A nanobody against an RNA-binding protein

The surface this nanobody covers on its target, an RNA-binding protein, combines a helical stretch, part of a strand and nearby loops. Computation alone supplies the structures and decides whether a change strengthens, weakens or preserves binding; nothing is measured.

Target: MTERVLQVAVEQQYFHAMLSGEKTEEYREANQYWTRRLDGREFDKVVITLGYPSKTDMKRRLEMPFTGISRKTIRHPHFGEKDLEVFAINIAPREQWTHDPALTHKKA

Starting nanobody: QVQLQESGGGLVQPGGSLRLSCAASGDVSRIFMIGWYRQSPGKQRELVATIFSDGSTDHVYSVKGRFTISRENAKNAWYLQMNSLKPEDTGVYYCHAIARGRAGSWGQGTQVTVSS

Predicted starting complex, target first:
Amino acid sequence: MTERVLQVAVEQQYFHAMLSGEKTEEYREANQYWTRRLDGREFDKVVITLGYPSKTDMKRRLEMPFTGISRKTIRHPHFGEKDLEVFAINIAPREQWTHDPALTHKKA
Amino acid sequence: QVQLQESGGGLVQPGGSLRLSCAASGDVSRIFMIGWYRQSPGKQRELVATIFSDGSTDHVYSVKGRFTISRENAKNAWYLQMNSLKPEDTGVYYCHAIARGRAGSWGQGTQVTVSS
């Protein structure tokens, strides 16, 4: 009965990019910490937060169905020239979100 | 559709201050949040501050304590107060509006130059 939730906190630029549709994946380095949390795991829902808001702050929260995690190698010239192994958490298309803060916070 | 126009940029010495304005017109009742971005020469546009429709704000680390995003409740206007300016803050500043789950609207930008 317990819904399996993958909750991740992101910085403002990524939160904005998800809302604008520009960002369709969220990366985490495939280190020991994230491997324990993500590798071989299935979830029902993804929750994205802007930082660590209070539980009642729904304007800093996106909710969507879990649609997959893949493992990728990406290259970051800024952090050296070696390939970086990451988990890529899929960000569902915005029309599939179960909580979209722009739709629920229309007035100031 | 929302139309945005920035103003208030200019040339200022290091340590100086500027206040940028973002005026919105069109379907403004649906704005959920406003972000201020900057684009330095040869770099990608980067977010510096966010203000939500309820007035709460977030700032990125590099400008926290120096820049303050605000809004005027009676108008369709938002501001970026920039204090203690550094040459690294030089760039074109844009406001960006997100409304109703649509891709955001961008202004045309205003130039800020911090130089002696």

Numbering runs sequentially along each chain. Every mutation is in the nanobody, and the residues it is said to contact belong to the target. Each design is made from the running best and compared with it, beginning with the starting nanobody.

Q: Would mutating phenylalanine 32 to valine, threonine 50 to leucine and phenylalanine 52 to glutamate weaken binding? In CDR1, Phe32 lies against target Lys59, Pro101, Ala102 and His105. In CDR2, Thr50 hydrogen-bonds to Gln12 and His16, and Phe52 rests on Leu50, Lys59 and Arg60.

A: Yes, predicted binding is far weaker, with no reliable placement. Losing aromatic surface and a hydrogen-bonding hydroxyl together is probably too much.

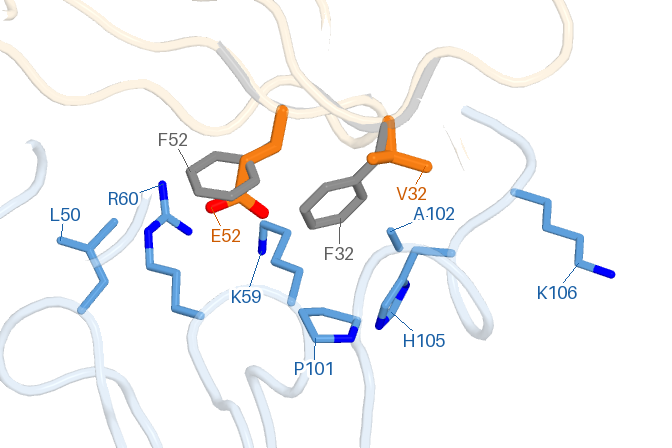
Phenylalanine 52 to glutamate and phenylalanine 32 to valine on the earlier pose, old side chains gray and new orange, with target Leu50, Lys59, Arg60 and Pro101 in blue. These views use one predicted model apiece and draw its polar contacts as dashes; only those that persist from model to model count as bonds in the text.

Q: Do methionine 33 to leucine, isoleucine 34 to methionine and phenylalanine 52 to serine leave binding intact? In CDR1, Met33 touches target His16 and Leu19, while Ile34 has no lasting contact. Phe52 covers Leu50, Lys59 and Arg60.

A: No, modelled binding falls sharply and the pose is uncertain. Serine may leave the ring's space empty, though the mutations cannot be separated here.

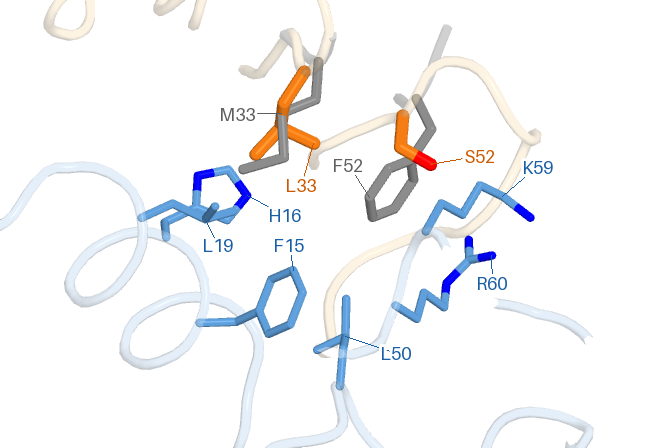
Phenylalanine 52 to serine and methionine 33 to leucine on the earlier pose, with target His16, Leu19, Leu50 and Arg60.

Q: Should I worry about serine 53 to glycine, aspartate 58 to serine and glycine 101 to serine? In CDR2, Ser53 grazes target His105, Lys107 and Ala108, and Asp58 touches Gln12 and forms a salt bridge with Arg60. Gly101 in CDR3 brushes Arg94.

A: Yes, binding is predicted to worsen, and no dependable pose emerges. Removing the charge opposite Arg60 is one plausible cause.

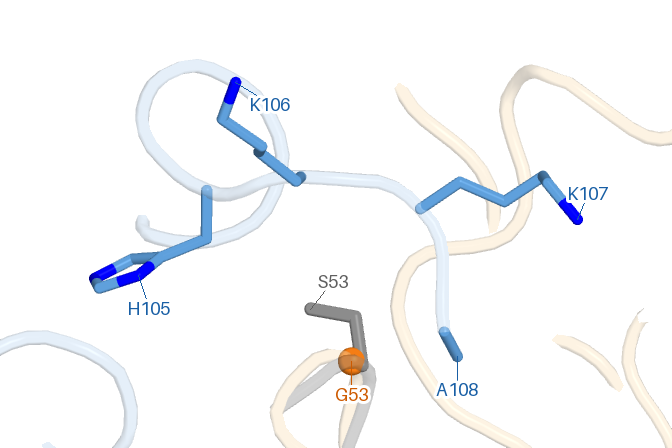
Serine 53 to glycine, with target His105, Lys107 and Ala108.

Q: How does predicted affinity change with phenylalanine 32 to tryptophan? The original ring sits between target Lys59 and the loop bearing Pro101, Ala102 and His105.

A: Predicted affinity falls, and the nanobody cannot be placed reliably. Both residues are aromatic, so tryptophan's larger size or different shape is the likely difficulty.

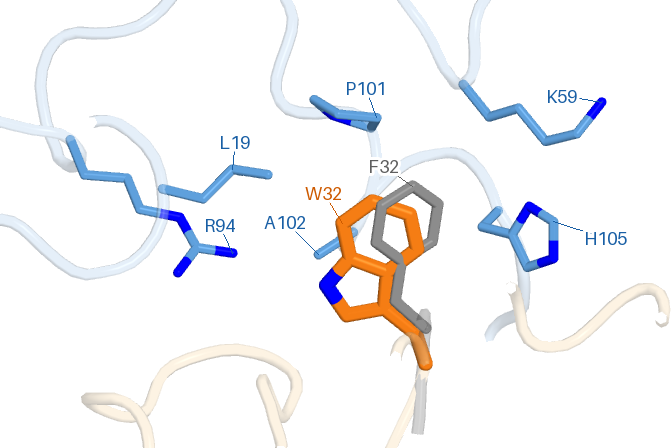
Phenylalanine 32 to tryptophan, with target Leu19, Lys59, Pro101 and Ala102.

Q: Would a design with glycine 35 to aspartate, phenylalanine 52 to isoleucine and serine 53 to arginine bind less well? Gly35 skims target His16, Phe52 meets Leu50, Lys59 and Arg60, and Ser53 grazes His105, Lys107 and Ala108.

A: Yes, far less well by prediction, with no settled pose. Isoleucine may be a poor substitute for a flat ring, aspartate may crowd His16, and arginine brings positive charge near target lysines.

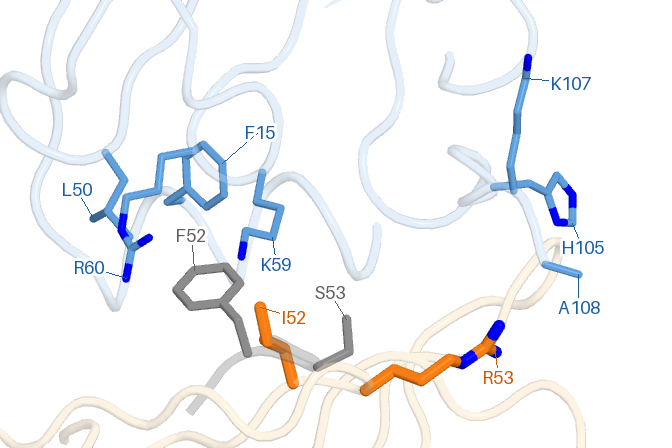
Phenylalanine 52 to isoleucine and serine 53 to arginine, with target Leu50, Lys59, Arg60 and Lys107.

Q: Does binding survive isoleucine 31 to alanine, phenylalanine 52 to serine and aspartate 58 to glycine? Ile31 has no regular partner, while Phe52 lies against target Leu50, Lys59 and Arg60, and Asp58 meets Gln12 and pairs with Arg60.

A: No, it is predicted to suffer badly, and the placement is unreliable. Arg60 loses both the neighboring ring and its counter-charge, which could explain the drop.

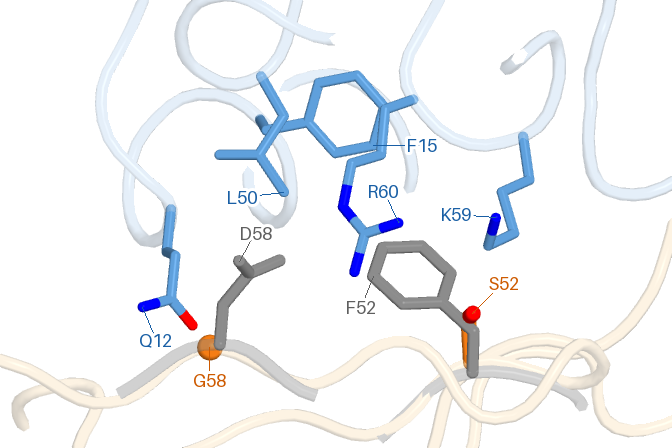
Phenylalanine 52 to serine and aspartate 58 to glycine on the earlier pose, with target Gln12, Leu50 and Arg60.

Q: Is arginine 100 to tryptophan cause for concern? This CDR3 arginine only brushes target Ala102, Leu103 and Lys106.

A: Yes, binding is expected to weaken, and no convincing pose appears. Such light contacts do not explain the loss, though a bulky double ring may fit this loop poorly.

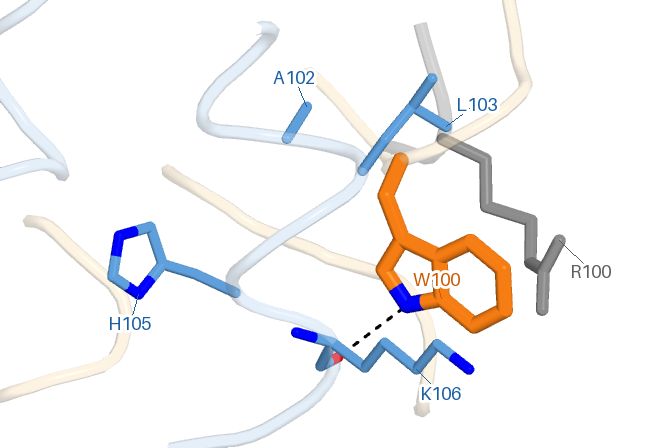
Arginine 100 to tryptophan, with target Ala102, Leu103 and Lys106.

Q: What happens to predicted affinity with phenylalanine 32 to tryptophan, aspartate 58 to valine and glycine 101 to alanine? Phe32 touches target Lys59, Pro101, Ala102 and His105, Asp58 meets Gln12 and pairs with Arg60, and Gly101 skims Arg94.

A: Predicted affinity drops, leaving the pose in doubt. Tryptophan is already unfavorable alone, and valine cannot supply the salt bridge.

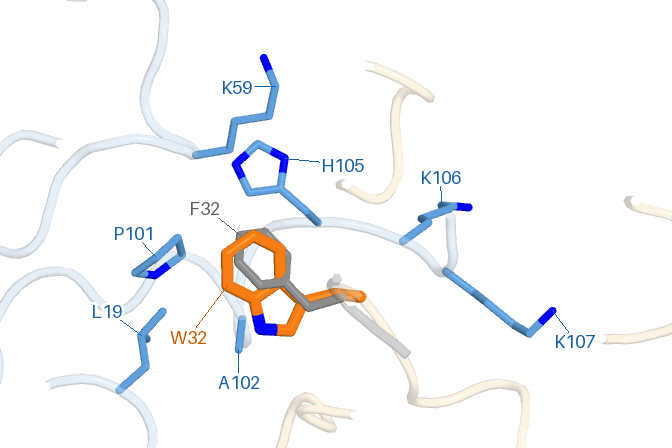
Phenylalanine 32 to tryptophan, with target Lys59, Pro101, Ala102 and His105.

Q: Would methionine 33 to leucine, by itself, weaken binding? The methionine rests against His16 and Leu19 on the target's helix.

A: No, it is predicted to bind better and becomes the running best. Leu33 keeps His16 but leaves Leu19, which the nanobody's Phe32 now reaches. A shorter, branched side chain may let these hydrophobic neighbors fit more snugly.

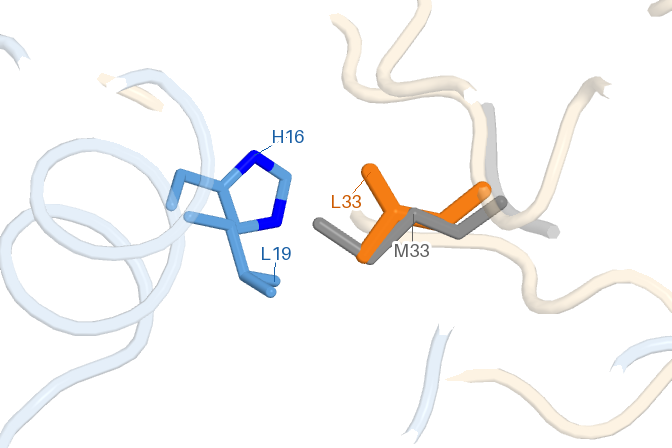
Methionine 33 to leucine, with target His16 and Leu19.

Q: Does phenylalanine 52 to proline leave binding intact? The ring spans target Leu50, Lys59 and Arg60.

A: No, modelled binding is severely impaired, without a trustworthy pose. The ring probably matters for covering the leucine and the long carbon stems of lysine and arginine, although proline could also distort CDR2.

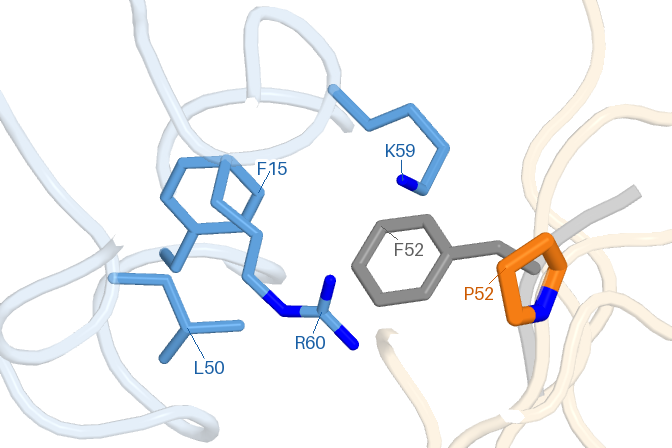
Phenylalanine 52 to proline on the earlier pose, with target Phe15, Leu50, Lys59 and Arg60.

Q: Should I worry about arginine 30 to serine, arginine 100 to phenylalanine and arginine 102 to glutamate? Arg30 in CDR1 has no lasting contact, Arg100 now leans on target Leu103, and Arg102 in CDR3 grazes Arg94.

A: No, predicted binding is about the same, so the running best stays. Ser30 remains free, Phe100 touches Leu103 and Lys106, and Glu102 makes a hydrogen bond to Arg94 involving the backbone. These arginines appear dispensable.

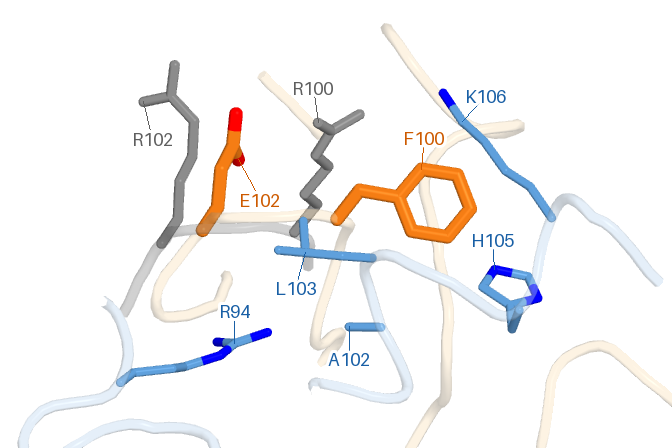
Arginine 100 to phenylalanine and arginine 102 to glutamate, with target Arg94, Leu103 and Lys106.

Q: How does predicted affinity respond to arginine 30 to lysine, phenylalanine 52 to leucine and serine 56 to glycine? Arg30 has no steady partner, Phe52 covers target Leu50, Lys59 and Arg60, and Ser56 in CDR2 hydrogen-bonds to Arg60.

A: Predicted affinity falls steeply, with no credible placement. Leucine is hydrophobic but lacks a flat face, and glycine lacks the hydroxyl, so the hold on Arg60 probably loosens.

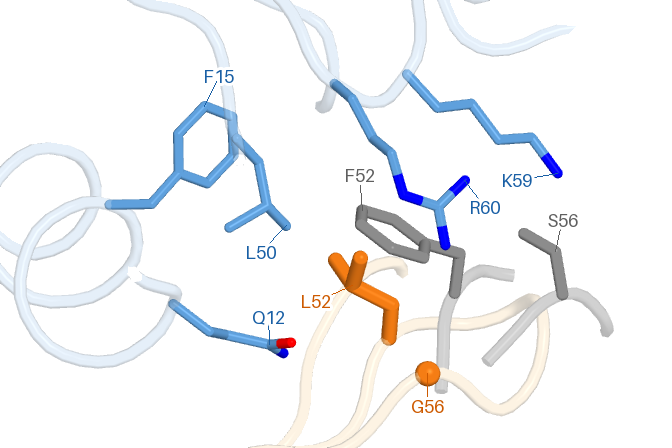
Phenylalanine 52 to leucine and serine 56 to glycine, with target Leu50, Lys59 and Arg60.

Q: Would leucine 33 to tyrosine, aspartate 54 to tyrosine and glycine 104 to serine weaken binding? Leu33 touches target His16, Asp54 in CDR2 forms a salt bridge with Lys59, and Gly104 in CDR3 skims Ser20.

A: Yes, the predicted loss is large and the pose unresolved. One tyrosine may crowd the helix, while the other removes a favorable charge.

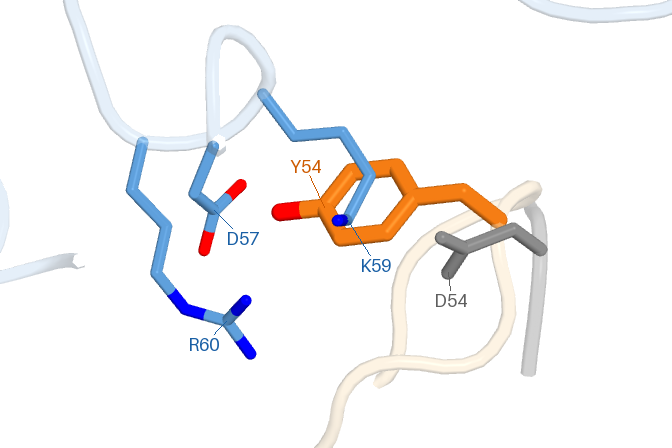
Aspartate 54 to tyrosine on the earlier pose, with target Asp57, Lys59 and Arg60.

Q: Do arginine 30 to serine, aspartate 58 to glutamate and arginine 100 to phenylalanine preserve binding? Arg30 has no regular contact, Asp58 touches target Gln12 and pairs with Arg60, and Arg100 leans on Leu103.

A: Yes, predicted binding improves, and all three enter the running best. Glu58 keeps Gln12 and the salt bridge while also lying against Leu50 and Arg60. Ser30 brushes His105 and Phe100 retains Leu103. Elsewhere, the nanobody's Phe52 gains Phe15 and its Phe32 loses Leu19. Glutamate's extra reach may help, but no design tests it alone.

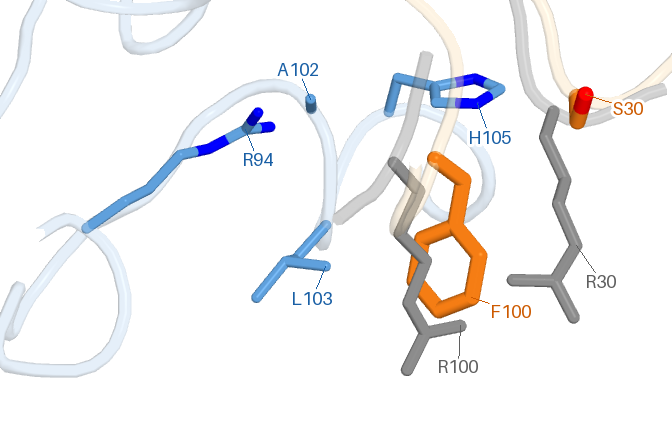
Arginine 100 to phenylalanine and arginine 30 to serine, with target Ala102, Leu103 and His105.

Q: Are isoleucine 34 to methionine, serine 53 to asparagine and glycine 104 to proline cause for concern? Ser53 grazes target His105, and neither Ile34 nor Gly104 now holds a contact.

A: No, modelled binding is about level, and the running best stays. Asn53 hydrogen-bonds to Lys59 and Pro104 rests on Ser20, while Met34 has no lasting partner. Added contacts need not bring a predicted gain.

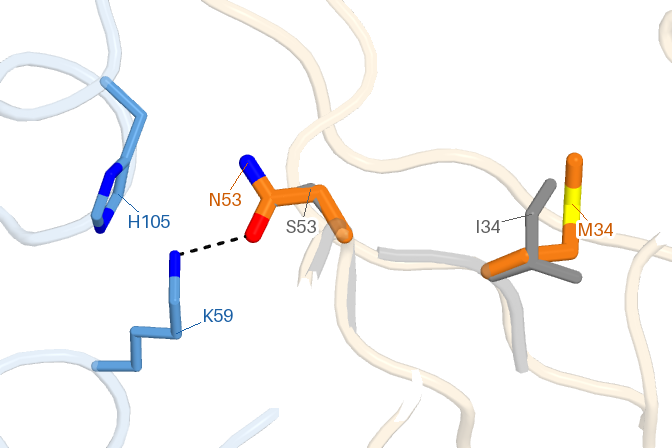
Serine 53 to asparagine and isoleucine 34 to methionine, with target Lys59 and His105.

Q: What becomes of predicted affinity with leucine 33 to asparagine, glycine 35 to methionine and phenylalanine 52 to glycine? Leu33 meets target His16, Gly35 skims it, and Phe52 covers Phe15, Leu50, Lys59 and Arg60.

A: Predicted affinity plunges, and no reliable pose remains. Hydrophobic cover is lost at positions 33 and 52, and methionine may not fit beside His16.

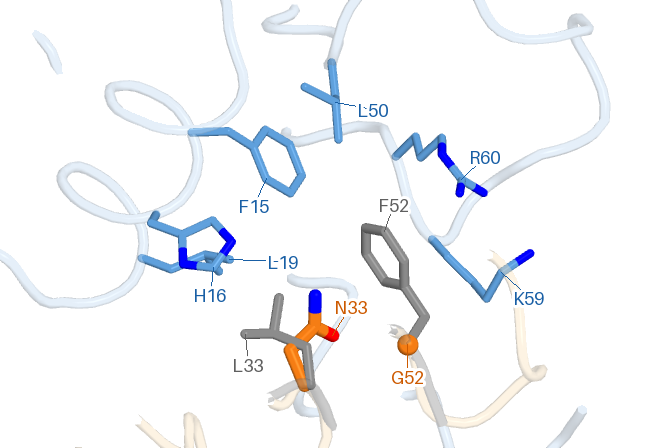
Phenylalanine 52 to glycine and leucine 33 to asparagine on the earlier pose, with target Phe15, His16, Leu19 and Leu50.

Q: Would a design with serine 30 to tyrosine, phenylalanine 52 to glutamate and phenylalanine 100 to valine bind less well? Ser30 brushes target His105, Phe52 sits against Phe15, Leu50, Lys59 and Arg60, and Phe100 touches Leu103.

A: Yes, much less well in the model, with an uncertain placement. Glutamate might seem suited to lysine and arginine, but probably cannot replace a ring against Phe15 and Leu50.

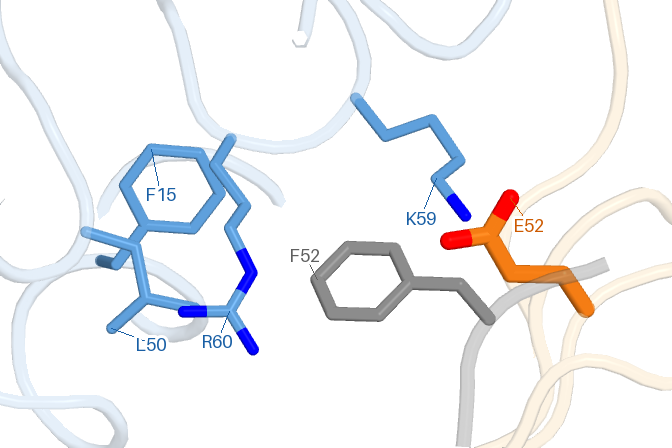
Phenylalanine 52 to glutamate, with target Phe15, Leu50, Lys59 and Arg60.

Q: Does isoleucine 34 to methionine alone leave binding intact? The isoleucine makes no sustained contact with the target.

A: Yes, predicted binding is essentially untouched, and the running best stays. Met34 also lacks a partner, probably because it faces into the nanobody. Elsewhere, the nanobody's Ser29 gains a backbone hydrogen bond with target His105, its His59 loses one with Gln12, and its Glu58 leaves Leu50.

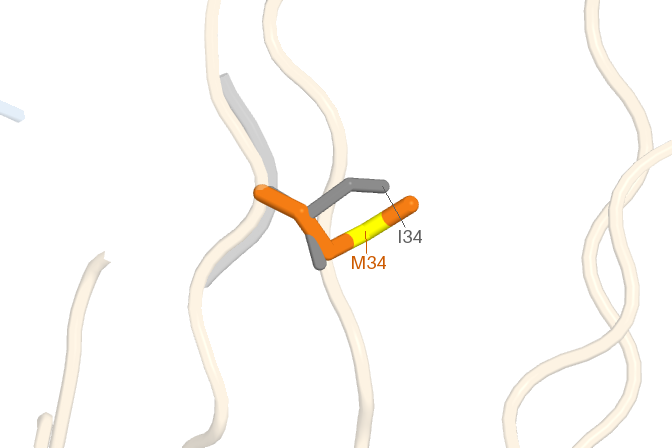
Isoleucine 34 to methionine, with no target residue near enough to draw.

Q: Should I worry about serine 53 to asparagine, alanine 99 to leucine and glycine 104 to proline? Ser53 grazes target His105, Ala99 in CDR3 skims Arg94, and Gly104 has no steady partner.

A: No, binding is predicted to improve, and all three are kept. Asn53 hydrogen-bonds to Lys59, Leu99 brushes Ala102 and Pro104 rests on Ser20. The nanobody's Gly101 gains a backbone-to-backbone hydrogen bond with Ala102, while its Phe32 loses His105, Phe100 loses Leu103 and Asp54 loses its salt bridge. Since asparagine and proline bring no gain alongside Met34, leucine may help by repositioning CDR3, though it is never tested alone.

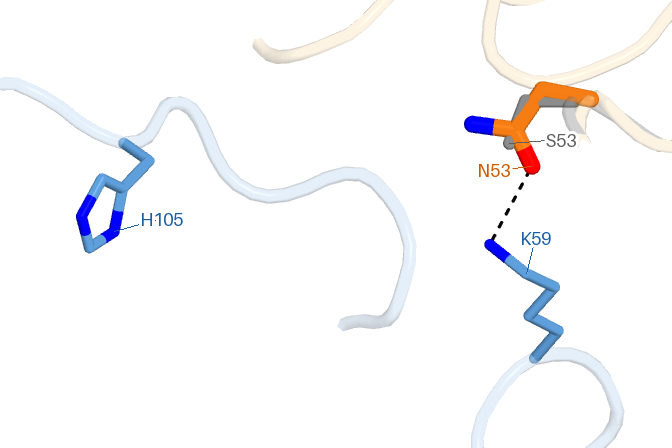
Serine 53 to asparagine, with target Lys59 and His105.

This design is the overall best, predicted to bind far better than the start, with a moderately confident interface. It carries forward Ser30, Leu33, Asn53, Glu58, Leu99, Phe100 and Pro104.

Final nanobody: QVQLQESGGGLVQPGGSLRLSCAASGDVSSIFLIGWYRQSPGKQRELVATIFNDGSTEHVYSVKGRFTISRENAKNAWYLQMNSLKPEDTGVYYCHAILFGRAPSWGQGTQVTVSS

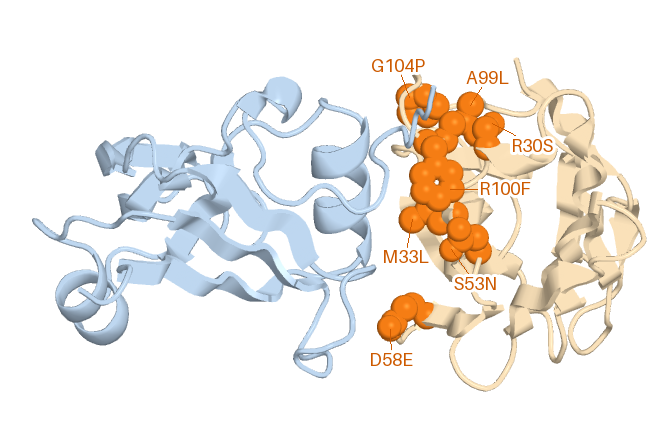
The final complex, target pale blue and nanobody pale orange, with side chains that differ from the start as orange spheres.

The predictions favor phenylalanine at nanobody position 52, against target Phe15, Leu50, Lys59 and Arg60. Every design replacing it fares far worse, although only proline is tried alone. Polar partners surround that ring: an acid at 58, glutamate in the best design, and Ser56 face target Arg60, while Asn53 and Asp54 face Lys59.

Along the target's helix, the models favor leucine at nanobody position 33 against His16. The nanobody's Tyr37 and Thr50 hydrogen-bond to that histidine, its Leu47 covers Gln12 and Gln13, and its Ile98 meets Leu19, though of these only Thr50 is ever varied. Phenylalanine at 32 links target Leu19 and Lys59 with Pro101 and Ala102, and the favored CDR3 adds hydrophobic and backbone contacts at Ala102 and a proline against Ser20.

The predictions argue against tryptophan at 32 or 100 and against losing the ring at 52. Less certainly, because these mutations come in groups, they also disfavor removing the acid at 58, enlarging Gly35, or putting tyrosine or asparagine at 33.